Scientist: The target is phosphoribosyl-ATP pyrophosphatase from Bacillus cereus, and the binder is an antibody Fv.

Target sequence: MENTFKLLFETIEERKRNPLPESYTNYLFSKGEDKILKKIGEECTEVIIASKNNDKEELVKEMVDVLYHCFVLLAEKNIPLEDIMEEVTERNGKLSRVGDRREIDTL

Starting antibody: VH: QVQLVQSGAEVKKPGASVKVSCKAFGYTDKFLLYHWVRQAPGQGLEWVGWILFDDGDTNYAQKFQGRVTMTRDTSISTAYMELSRLRSDDTAVYYCARGDNYWLTPFRAKYWGQGTMVTVSS VL: DIQMTQSPSSVSASVGDRVTIACRASQSIKNYLNWYQQRPGKAPQLLIYAASNLQSGVPSRFSGSGSGTDFTLTINSLQPEDFATYYCQQQSLDSSTFGGGTKLEIK

Modelled complex:
Amino acid sequence: MENTFKLLFETIEERKRNPLPESYTNYLFSKGEDKILKKIGEECTEVIIASKNNDKEELVKEMVDVLYHCFVLLAEKNIPLEDIMEEVTERNGKLSRVGDRREIDTL
Amino acid sequence: QVQLVQSGAEVKKPGASVKVSCKAFGYTDKFLLYHWVRQAPGQGLEWVGWILFDDGDTNYAQKFQGRVTMTRDTSISTAYMELSRLRSDDTAVYYCARGDNYWLTPFRAKYWGQGTMVTVSS
Amino acid sequence: DIQMTQSPSSVSASVGDRVTIACRASQSIKNYLNWYQQRPGKAPQLLIYAASNLQSGVPSRFSGSGSGTDFTLTINSLQPEDFATYYCQQQSLDSSTFGGGTKLEIK
């Protein structure tokens, strides 16, 4: 699972360094940050619609589209995926510590 | 098994407009480019432009700027090309073409429609 | 605008022959070049993309080479079904231009 997202991000970075003609990823890089940001907003709206329609298959597809475009934004701004993973790991540790205190307090 | 099916042949007078449709069957995705390419009788291939199916963004060959409009209807998986102010030298077979690639691979014209003959006669 | 010059405009050859078709760009297009085959009365079919990559299902007797401005399609050991017209295409998100075509006729 982690390998799949890491591979996706690494391939997106590779497309930035070594463009392939007419790939959608290279289209996004050629349009720049504002286009990528607009796509993130649009796909988030599609996630909301799919969720409200109880369409699980569509929800998965639109969620993947959101994540993909977020990865393109990271690559556009030269932010390593590792920075995101470190933030998630730190918050998981903080959440575990907060959860432990709450259980102790209520006991 | 992607299949592109185009609208039927058209005969038009000079000064009129024509709108050709290209309906996709099989695998499709909103992040695909549809190319339009034409071929006059006995002549070579000529690129007209592309449309991105997702948001309708377009890019037209300079020769057709101001006369061509490409649109799409995502609800029926159909791309359109409209050419206005027709002249006799617009007589050609018009093809739509696209790939099956997503995100990271080149948009390449792997699948072609059967072509639509547009005849402009005075 | 990028001009694509294809040569020869026609060639006569026999089954079993080796044929080479040239395509020249007016300026560097890196490897952003495709080759198509078109049989009479049919839509074009993609043979080669990105100068040298063989499209799936295309026989290995077809090969492409070159980069920059000079590109070559080679057909080894011609078969009866190879008598067609061949087009090169420069391909980018900004524009696309086809060569004038090379008609390959049976001798």
């Amino acid at each position: 699972m982690e390998n799949t997202f890491k591979l996706l991000f690494e391939t997106i970075e590779e497309r930035k360094r070594n463009p392939l003609p007419e790939s959608y990823t290279n289209y996004l890089f050629s349009k720049g940050e504002d286009k990528i940001l607009k796509k993130i907003g649009e796909e988030c709206t599609e996630v909301i619609i799919a969720s409200k329609n109880n369409d699980k298959e569509e929800l998965v597809k639109e969620m993947v589209d959101v994540l993909y475009h977020c990865f393109v934004l990271l690559a556009e701004k030269n932010i390593p995926l590792e920075d995101i993973m470190e933030e998630v790991t730190e918050r998981n540790g903080k959440l575990s510590r907060v959860g432990d205190r709450r259980e102790i307090d209520t006991l | 098994q992607v299949q592109l099916v185009q609208s039927g042949a058209e005969v038009k007078k000079p000064g009129a407009s024509v709108k050709v449709s290209c309906k996709a069957f099989g695998y499709t995705d909103k992040f695909l480019l549809y190319h339009w390419v034409r071929q006059a009788p006995g002549q070579g291939l000529e690129w007209v432009g592309w449309i991105l199916f997702d948001d309708g963004d377009t890019n037209y060959a300079q020769k057709f700027q101001g006369r061509v409009t490409m649109t799409r209807d995502t609800s029926i998986s159909t791309a359109y090309m409209e050419l206005s102010r027709l002249r006799s030298d617009d007589t050609a077979v018009y093809y739509c073409a696209r790939g099956d690639n997503y995100w990271l691979t080149p948009f390449r014209a792997k699948y072609w429609g059967q072509g639509t003959m547009v005849t402009v006669s005075s | 605008d990028i001009q694509m010059t294809q040569s020869p405009s026609s060639v006569s050859a026999s089954v079993g022959d080796r044929v080479t078709i040239a395509c020249r760009a007016s300026q560097s297009i890196k490897n952003y070049l495709n080759w198509y085959q078109q049989r009479p009365g049919k839509a074009p079919q993609l043979l080669i993309y990105a100068a040298s990559n063989l499209q799936s299902g295309v026989p290995s007797r077809f090969s492409g080479s070159g980069s920059g401005t000079d590109f070559t399609l080679t057909i080894n050991s011609l078969q009866p079904e190879d008598f067609a017209t061949y087009y090169c295409q420069q391909q980018s998100l900004d524009s696309s231009t086809f060569g004038g075509g090379t008609k390959l006729e049976i001798k």

Which part of the target is the site?

Colleague: It spans a target loop, including L20, P21, E22 and S23, and nearby helices carrying aromatic residues such as Y24, Y27 and Y68 and charged ones such as R15, K35, K39 and E43. Numbering is sequential along each chain, with no antibody scheme. Every structure and every effect on binding discussed here is computed rather than measured. Each mutant is compared with the parent sequence, meaning the best design up to that point.

Scientist: What does heavy-chain W103R do?

Colleague: It scores about level with the parent sequence. The tryptophan, in CDR-H3, lies against target L8, V64 and Y68. Arginine keeps Y68 and the backbone hydrogen bonding to target T25, gives up L8 and V64, and forms a salt bridge with target D65. The charge pair may offset the lost hydrophobic contact. Only improvements carry forward, so tryptophan stays.

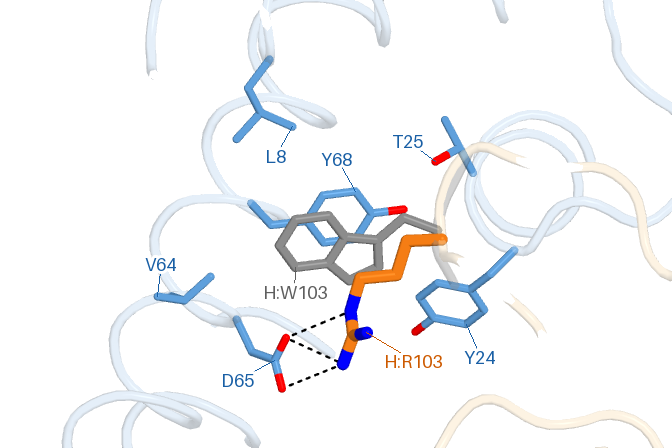
Heavy-chain W103R, old side chain gray and new one orange, with target L8, Y24, T25, V64, D65 and Y68 in blue. Throughout, dashed lines are the polar contacts of just the one model drawn; the description keeps to bonds found in a majority of the models.

Scientist: And heavy-chain F107I?

Colleague: That mutant is predicted to bind more weakly. Like phenylalanine, isoleucine touches target E22, S23 and Y24 and hydrogen-bonds to the E22 backbone, so its own contacts don't explain the drop. The cost may be indirect, since heavy-chain W103 loses target L8 and its backbone bond to Y24.

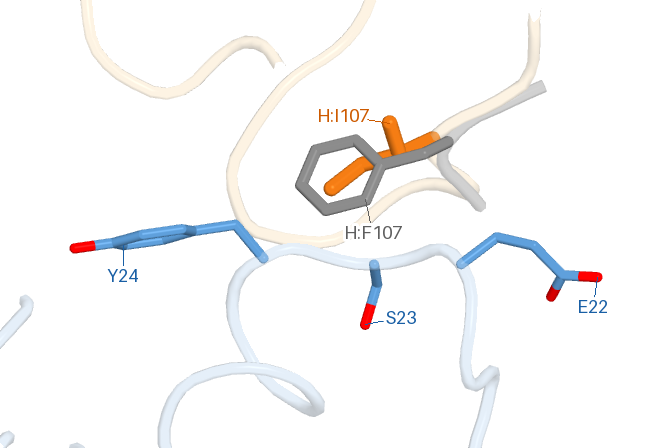
Heavy-chain F107I with target E22, S23 and Y24.

Scientist: What about heavy-chain L33R + light-chain Q91N?

Colleague: Predicted affinity is essentially unchanged. The arginine reaches target E22, where leucine had no stable contact, and the asparagine adds a hydrogen bond to that same glutamate. Meanwhile, heavy-chain F107 loses its backbone bond to E22 and its contact with target S23 and Y24, so the gains and losses may cancel.

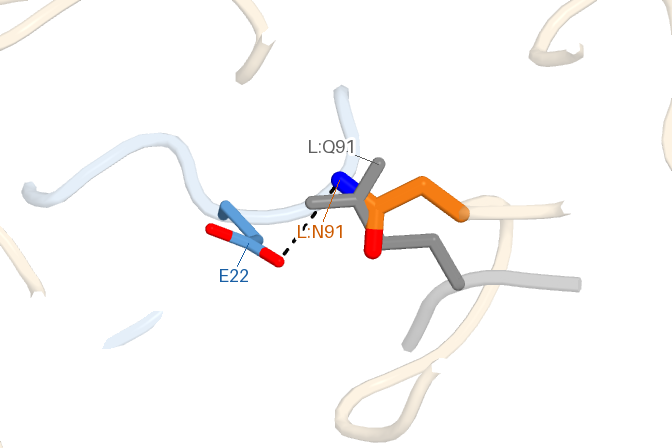
Light-chain Q91N with target E22.

Scientist: How does heavy-chain P106K fare?

Colleague: It performs much like the parent sequence in silico. Proline rests against target L20, whereas lysine meets Y24 and bonds backbone to backbone with E22. Elsewhere, heavy-chain W50 loses target Y27 and heavy-chain L52 loses Y24. The interface seems to rearrange without a net benefit.

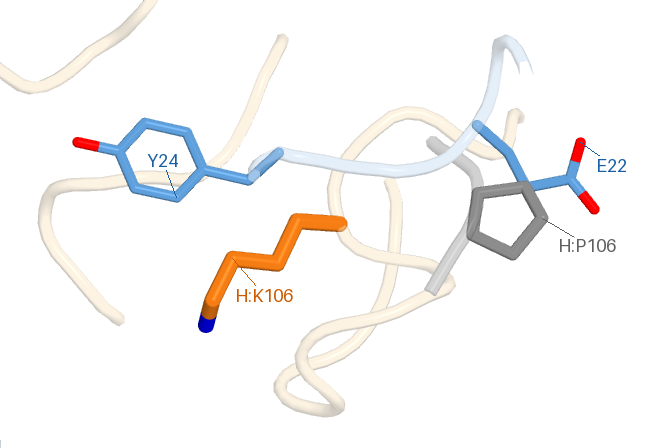
Heavy-chain P106K with target E22 and Y24, the old binder superimposed on the new pose.

Scientist: What happens with heavy-chain L104D + P106A?

Colleague: The pair is expected to leave affinity about the same. Leucine contacts target T11, I12 and T25. Aspartate keeps T11, drops the others and forms a salt bridge with target R15, which may compensate. Alanine only grazes target L20, the proline's former partner. Neither substitution's effect can be separated out.

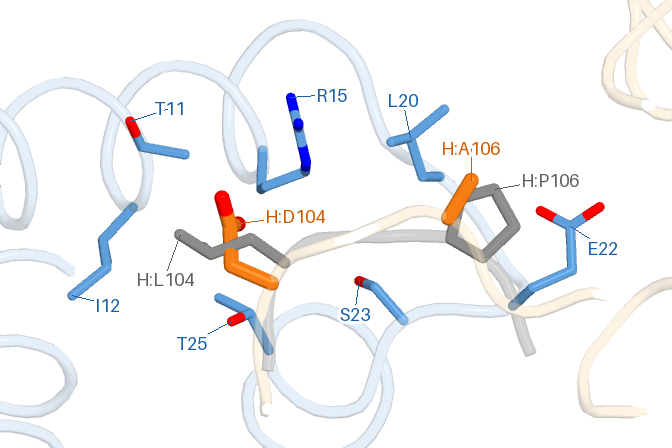
Heavy-chain L104D + P106A with target T11, I12, R15, L20, E22, S23 and T25.

Scientist: And heavy-chain D54Q + F107R?

Colleague: This mutant is less likely to bind, by the model. Aspartate pairs with target K39 but sits near the like charges of E42 and E43. Glutamine trades that arrangement for hydrogen bonds to target Y24, K39 and E43. Arginine, however, only skims target P21 and E22, losing the phenylalanine's packing and backbone bond. That loss is a plausible cause, though the missing aspartate could matter too.

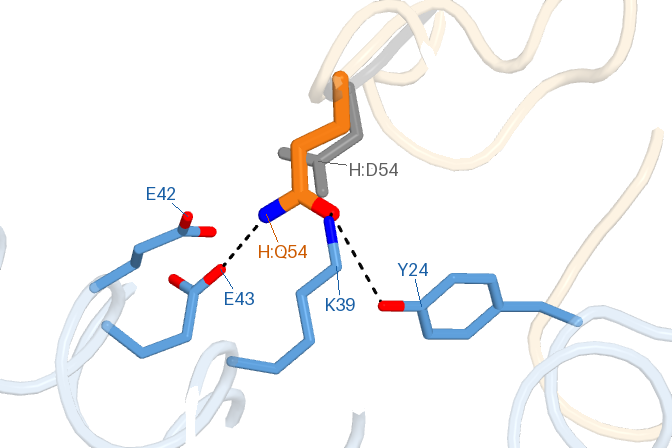
Heavy-chain D54Q with target Y24, K39, E42 and E43.

Scientist: What does heavy-chain F31Q + H35N change?

Colleague: It scores about the same as the parent sequence. Glutamine keeps the phenylalanine's contact with target Y24 but not with D65 or H69, and heavy-chain position 35 has no lasting target contact before or after. The aromatic ring in CDR-H1 therefore looks dispensable, at least in this pairing.

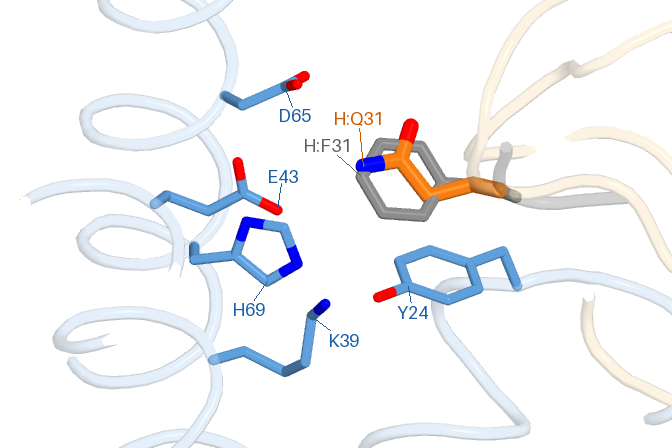
Heavy-chain F31Q with target Y24, K39, E43, D65 and H69.

Scientist: How about heavy-chain L52I?

Colleague: It is expected to reduce affinity. This CDR-H2 leucine touches target Y24 and Y27, while isoleucine reaches only Y27. The backbone bonds between CDR-H3 and the target also shift. Isoleucine branches closer to the backbone, which may make it harder to span the tyrosines in this parent sequence.

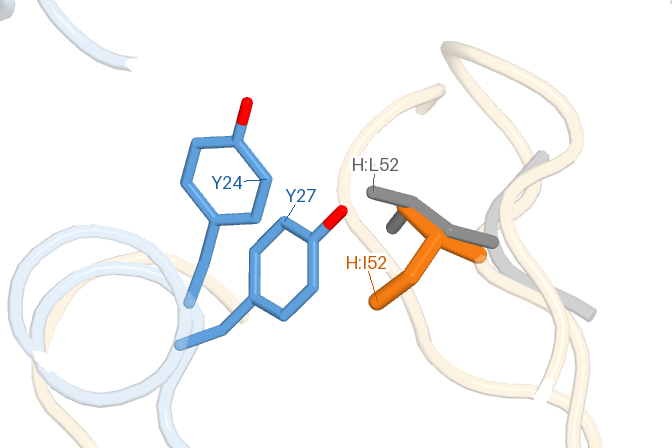
Heavy-chain L52I with target Y24 and Y27.

Scientist: And heavy-chain W103F?

Colleague: It is predicted to bind about as tightly as the parent sequence. The smaller ring meets target Y24 and Y68, but loses L8, V64 and the backbone hydrogen bonds. Heavy-chain H35 and N101 pick up target E22, perhaps making up the difference.

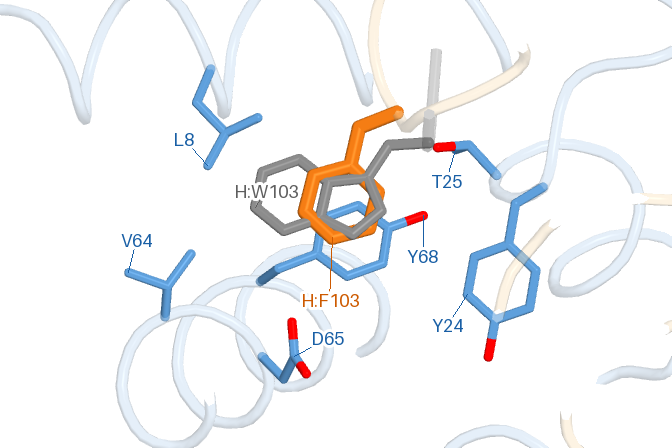
Heavy-chain W103F with target L8, Y24, T25, V64, D65 and Y68.

Scientist: What about heavy-chain D55Q + W103I?

Colleague: It underperforms in silico. Glutamine replaces the salt bridge to target K35 with hydrogen bonds to K35 and Y24. Isoleucine touches target Y24 and Y68, just as the tolerated phenylalanine does, so those contacts alone don't explain the result. The lost charge pair may contribute, as may heavy-chain F31 and L52 both leaving target Y24.

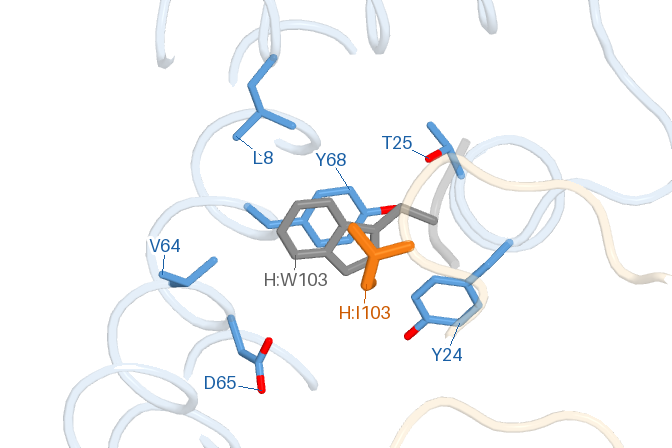
Heavy-chain W103I with target L8, Y24, T25, V64, D65 and Y68.

Scientist: How does heavy-chain T105S + light-chain Y32N fare?

Colleague: It is predicted to bind more tightly and becomes the parent sequence. Serine, like threonine, only brushes the target loop, and asparagine makes lighter contact with target P21 than tyrosine does. The gains lie elsewhere: light-chain K30 meets target L20, light-chain A50 meets P21, and light-chain L93 gains a backbone hydrogen bond with target E22. Smaller side chains may let the light chain settle against the loop, but neither substitution can take the credit alone.

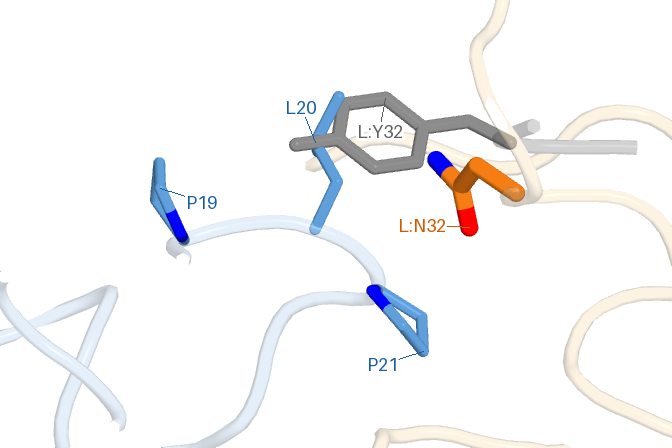
Light-chain Y32N with target P19, L20 and P21.

Scientist: From there, what does heavy-chain L32V + L52F do?

Colleague: It scores slightly above the parent sequence, and both substitutions carry forward. Heavy-chain position 32 has no stable target contact either way, and phenylalanine touches target Y24 and Y27 as leucine does. Heavy-chain F107 gains Y27, while heavy-chain K30 loses its salt bridge to target D65. These contacts give no clear reason for the small gain.

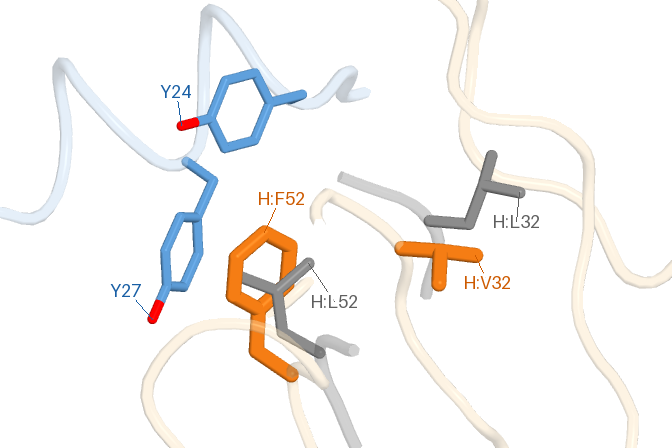
Heavy-chain L32V + L52F with target Y24 and Y27.

Scientist: And heavy-chain F52W?

Colleague: That is expected to reduce affinity. Tryptophan keeps target Y24 and Y27 and adds E22, but heavy-chain W50 loses Y27, heavy-chain W103 loses a backbone bond with target S23, and heavy-chain P106 leaves target P21. Despite some new contacts, the larger ring may be displacing its neighbours.

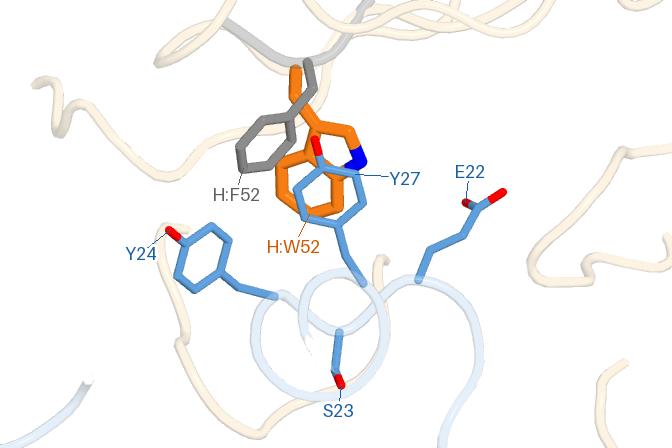
Heavy-chain F52W with target E22, S23, Y24 and Y27.

Scientist: What happens with heavy-chain F52I + light-chain Q91N?

Colleague: The mutant is predicted to bind more weakly. Isoleucine again holds target Y27 without Y24, and Y27 loses its contact with heavy-chain W50 and its hydrogen bond to heavy-chain D57. Asparagine touches target E22, which the glutamine no longer does reliably in this parent sequence. A poorer fit around the tyrosines is plausible, although the substitutions aren't separated.

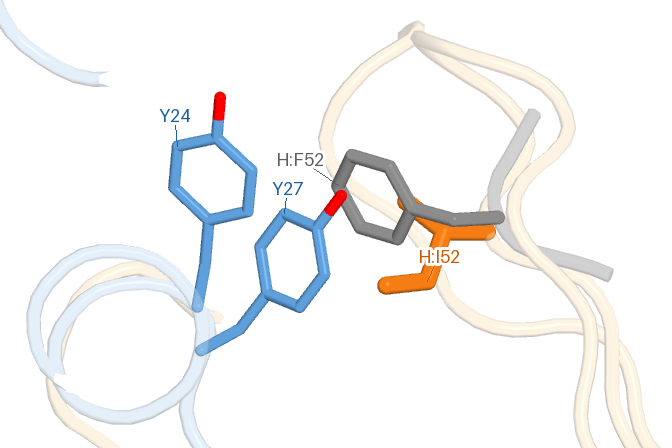
Heavy-chain F52I with target Y24 and Y27.

Scientist: How about light-chain S92D?

Colleague: It scores slightly below the parent sequence. The CDR-L3 serine hardly reaches target E22, and aspartate puts a negative charge beside that glutamate. With no other contacts changing, mild repulsion is the likely explanation.

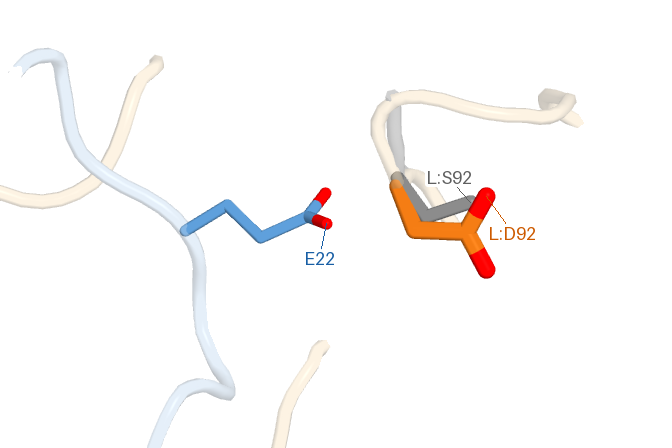
Light-chain S92D with target E22.

Scientist: What does heavy-chain F52L do?

Colleague: It slightly outperforms the parent sequence in silico and replaces it. The restored leucine keeps target Y24 and Y27, while heavy-chain D57 gains packing against Y27 and heavy-chain W103 gains a backbone bond with Y24. This suggests that the earlier gain from heavy-chain L32V + L52F comes from the valine, perhaps through an indirect effect on loop shape.

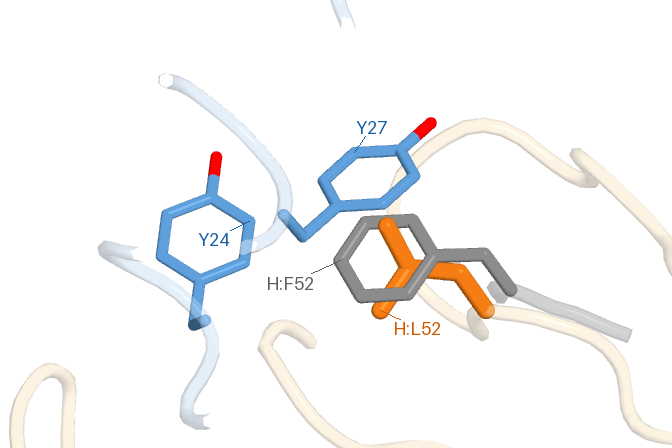
Heavy-chain F52L with target Y24 and Y27.

Scientist: And heavy-chain L52I on this parent sequence?

Colleague: It scores about level, so leucine stays. Here isoleucine retains both target Y24 and Y27, whereas it loses Y24 in the earlier isoleucine mutants that underperform. That fits the idea that reaching Y24 matters, and shows how a substitution's predicted effect can depend on the surrounding sequence.

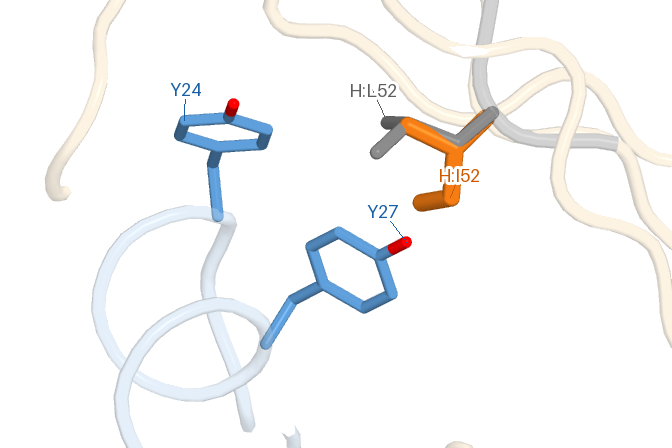
Heavy-chain L52I beside target Y24 and Y27.

Scientist: Which design comes out best overall?

Colleague: The one carrying heavy-chain L32V + T105S + light-chain Y32N. It scores far above the starting antibody, and its interface is predicted with confidence.

Final antibody: VH: QVQLVQSGAEVKKPGASVKVSCKAFGYTDKFVLYHWVRQAPGQGLEWVGWILFDDGDTNYAQKFQGRVTMTRDTSISTAYMELSRLRSDDTAVYYCARGDNYWLSPFRAKYWGQGTMVTVSS VL: DIQMTQSPSSVSASVGDRVTIACRASQSIKNNLNWYQQRPGKAPQLLIYAASNLQSGVPSRFSGSGSGTDFTLTINSLQPEDFATYYCQQQSLDSSTFGGGTKLEIK

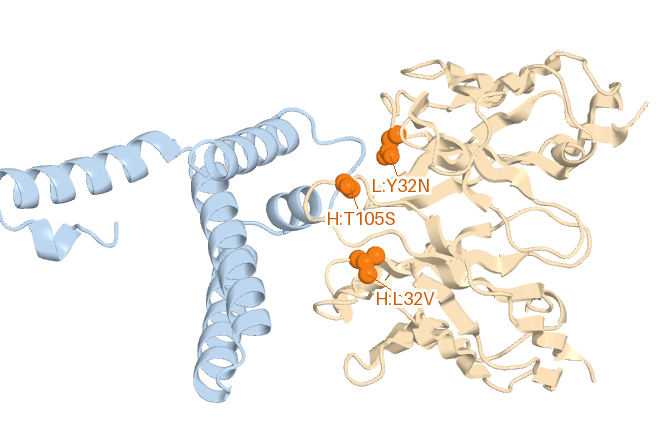
The whole final complex, target pale blue and binder pale orange, with side chains that differ from the start as orange spheres.

Scientist: So what does this target want from a binder?

Colleague: The predictions favor a CDR-H3 that combines hydrophobic side chains with backbone hydrogen bonds. Heavy-chain W103 lies against target L8, V64 and Y68, heavy-chain L104 against target T11, I12, R15 and T25, and heavy-chain F107 along target E22 to Y24 and Y27. Position 107 appears to prefer its aromatic ring. Position 103 tolerates phenylalanine or arginine, and 104 tolerates aspartate alongside P106A, but trading packing for a salt bridge brings no predicted gain.

In heavy-chain CDR-H2, they favor leucine at 52 spanning target Y24 and Y27, with phenylalanine close behind and heavy-chain W50 also meeting Y27. Acidic heavy-chain D54, D55 and D57 pair with target K39, K35 and K31, respectively. Near the target loop, the smaller heavy-chain S105 and light-chain N32 are favored together, and heavy-chain V32 seems to help slightly without steady target contact.

The predictions argue against tryptophan at heavy-chain 52, and isoleucine there is neutral at best. They also disfavor isoleucine at heavy-chain 107, the heavy-chain pairs D54Q + F107R and D55Q + W103I, and, mildly, a negative charge at light-chain 92 beside target E22.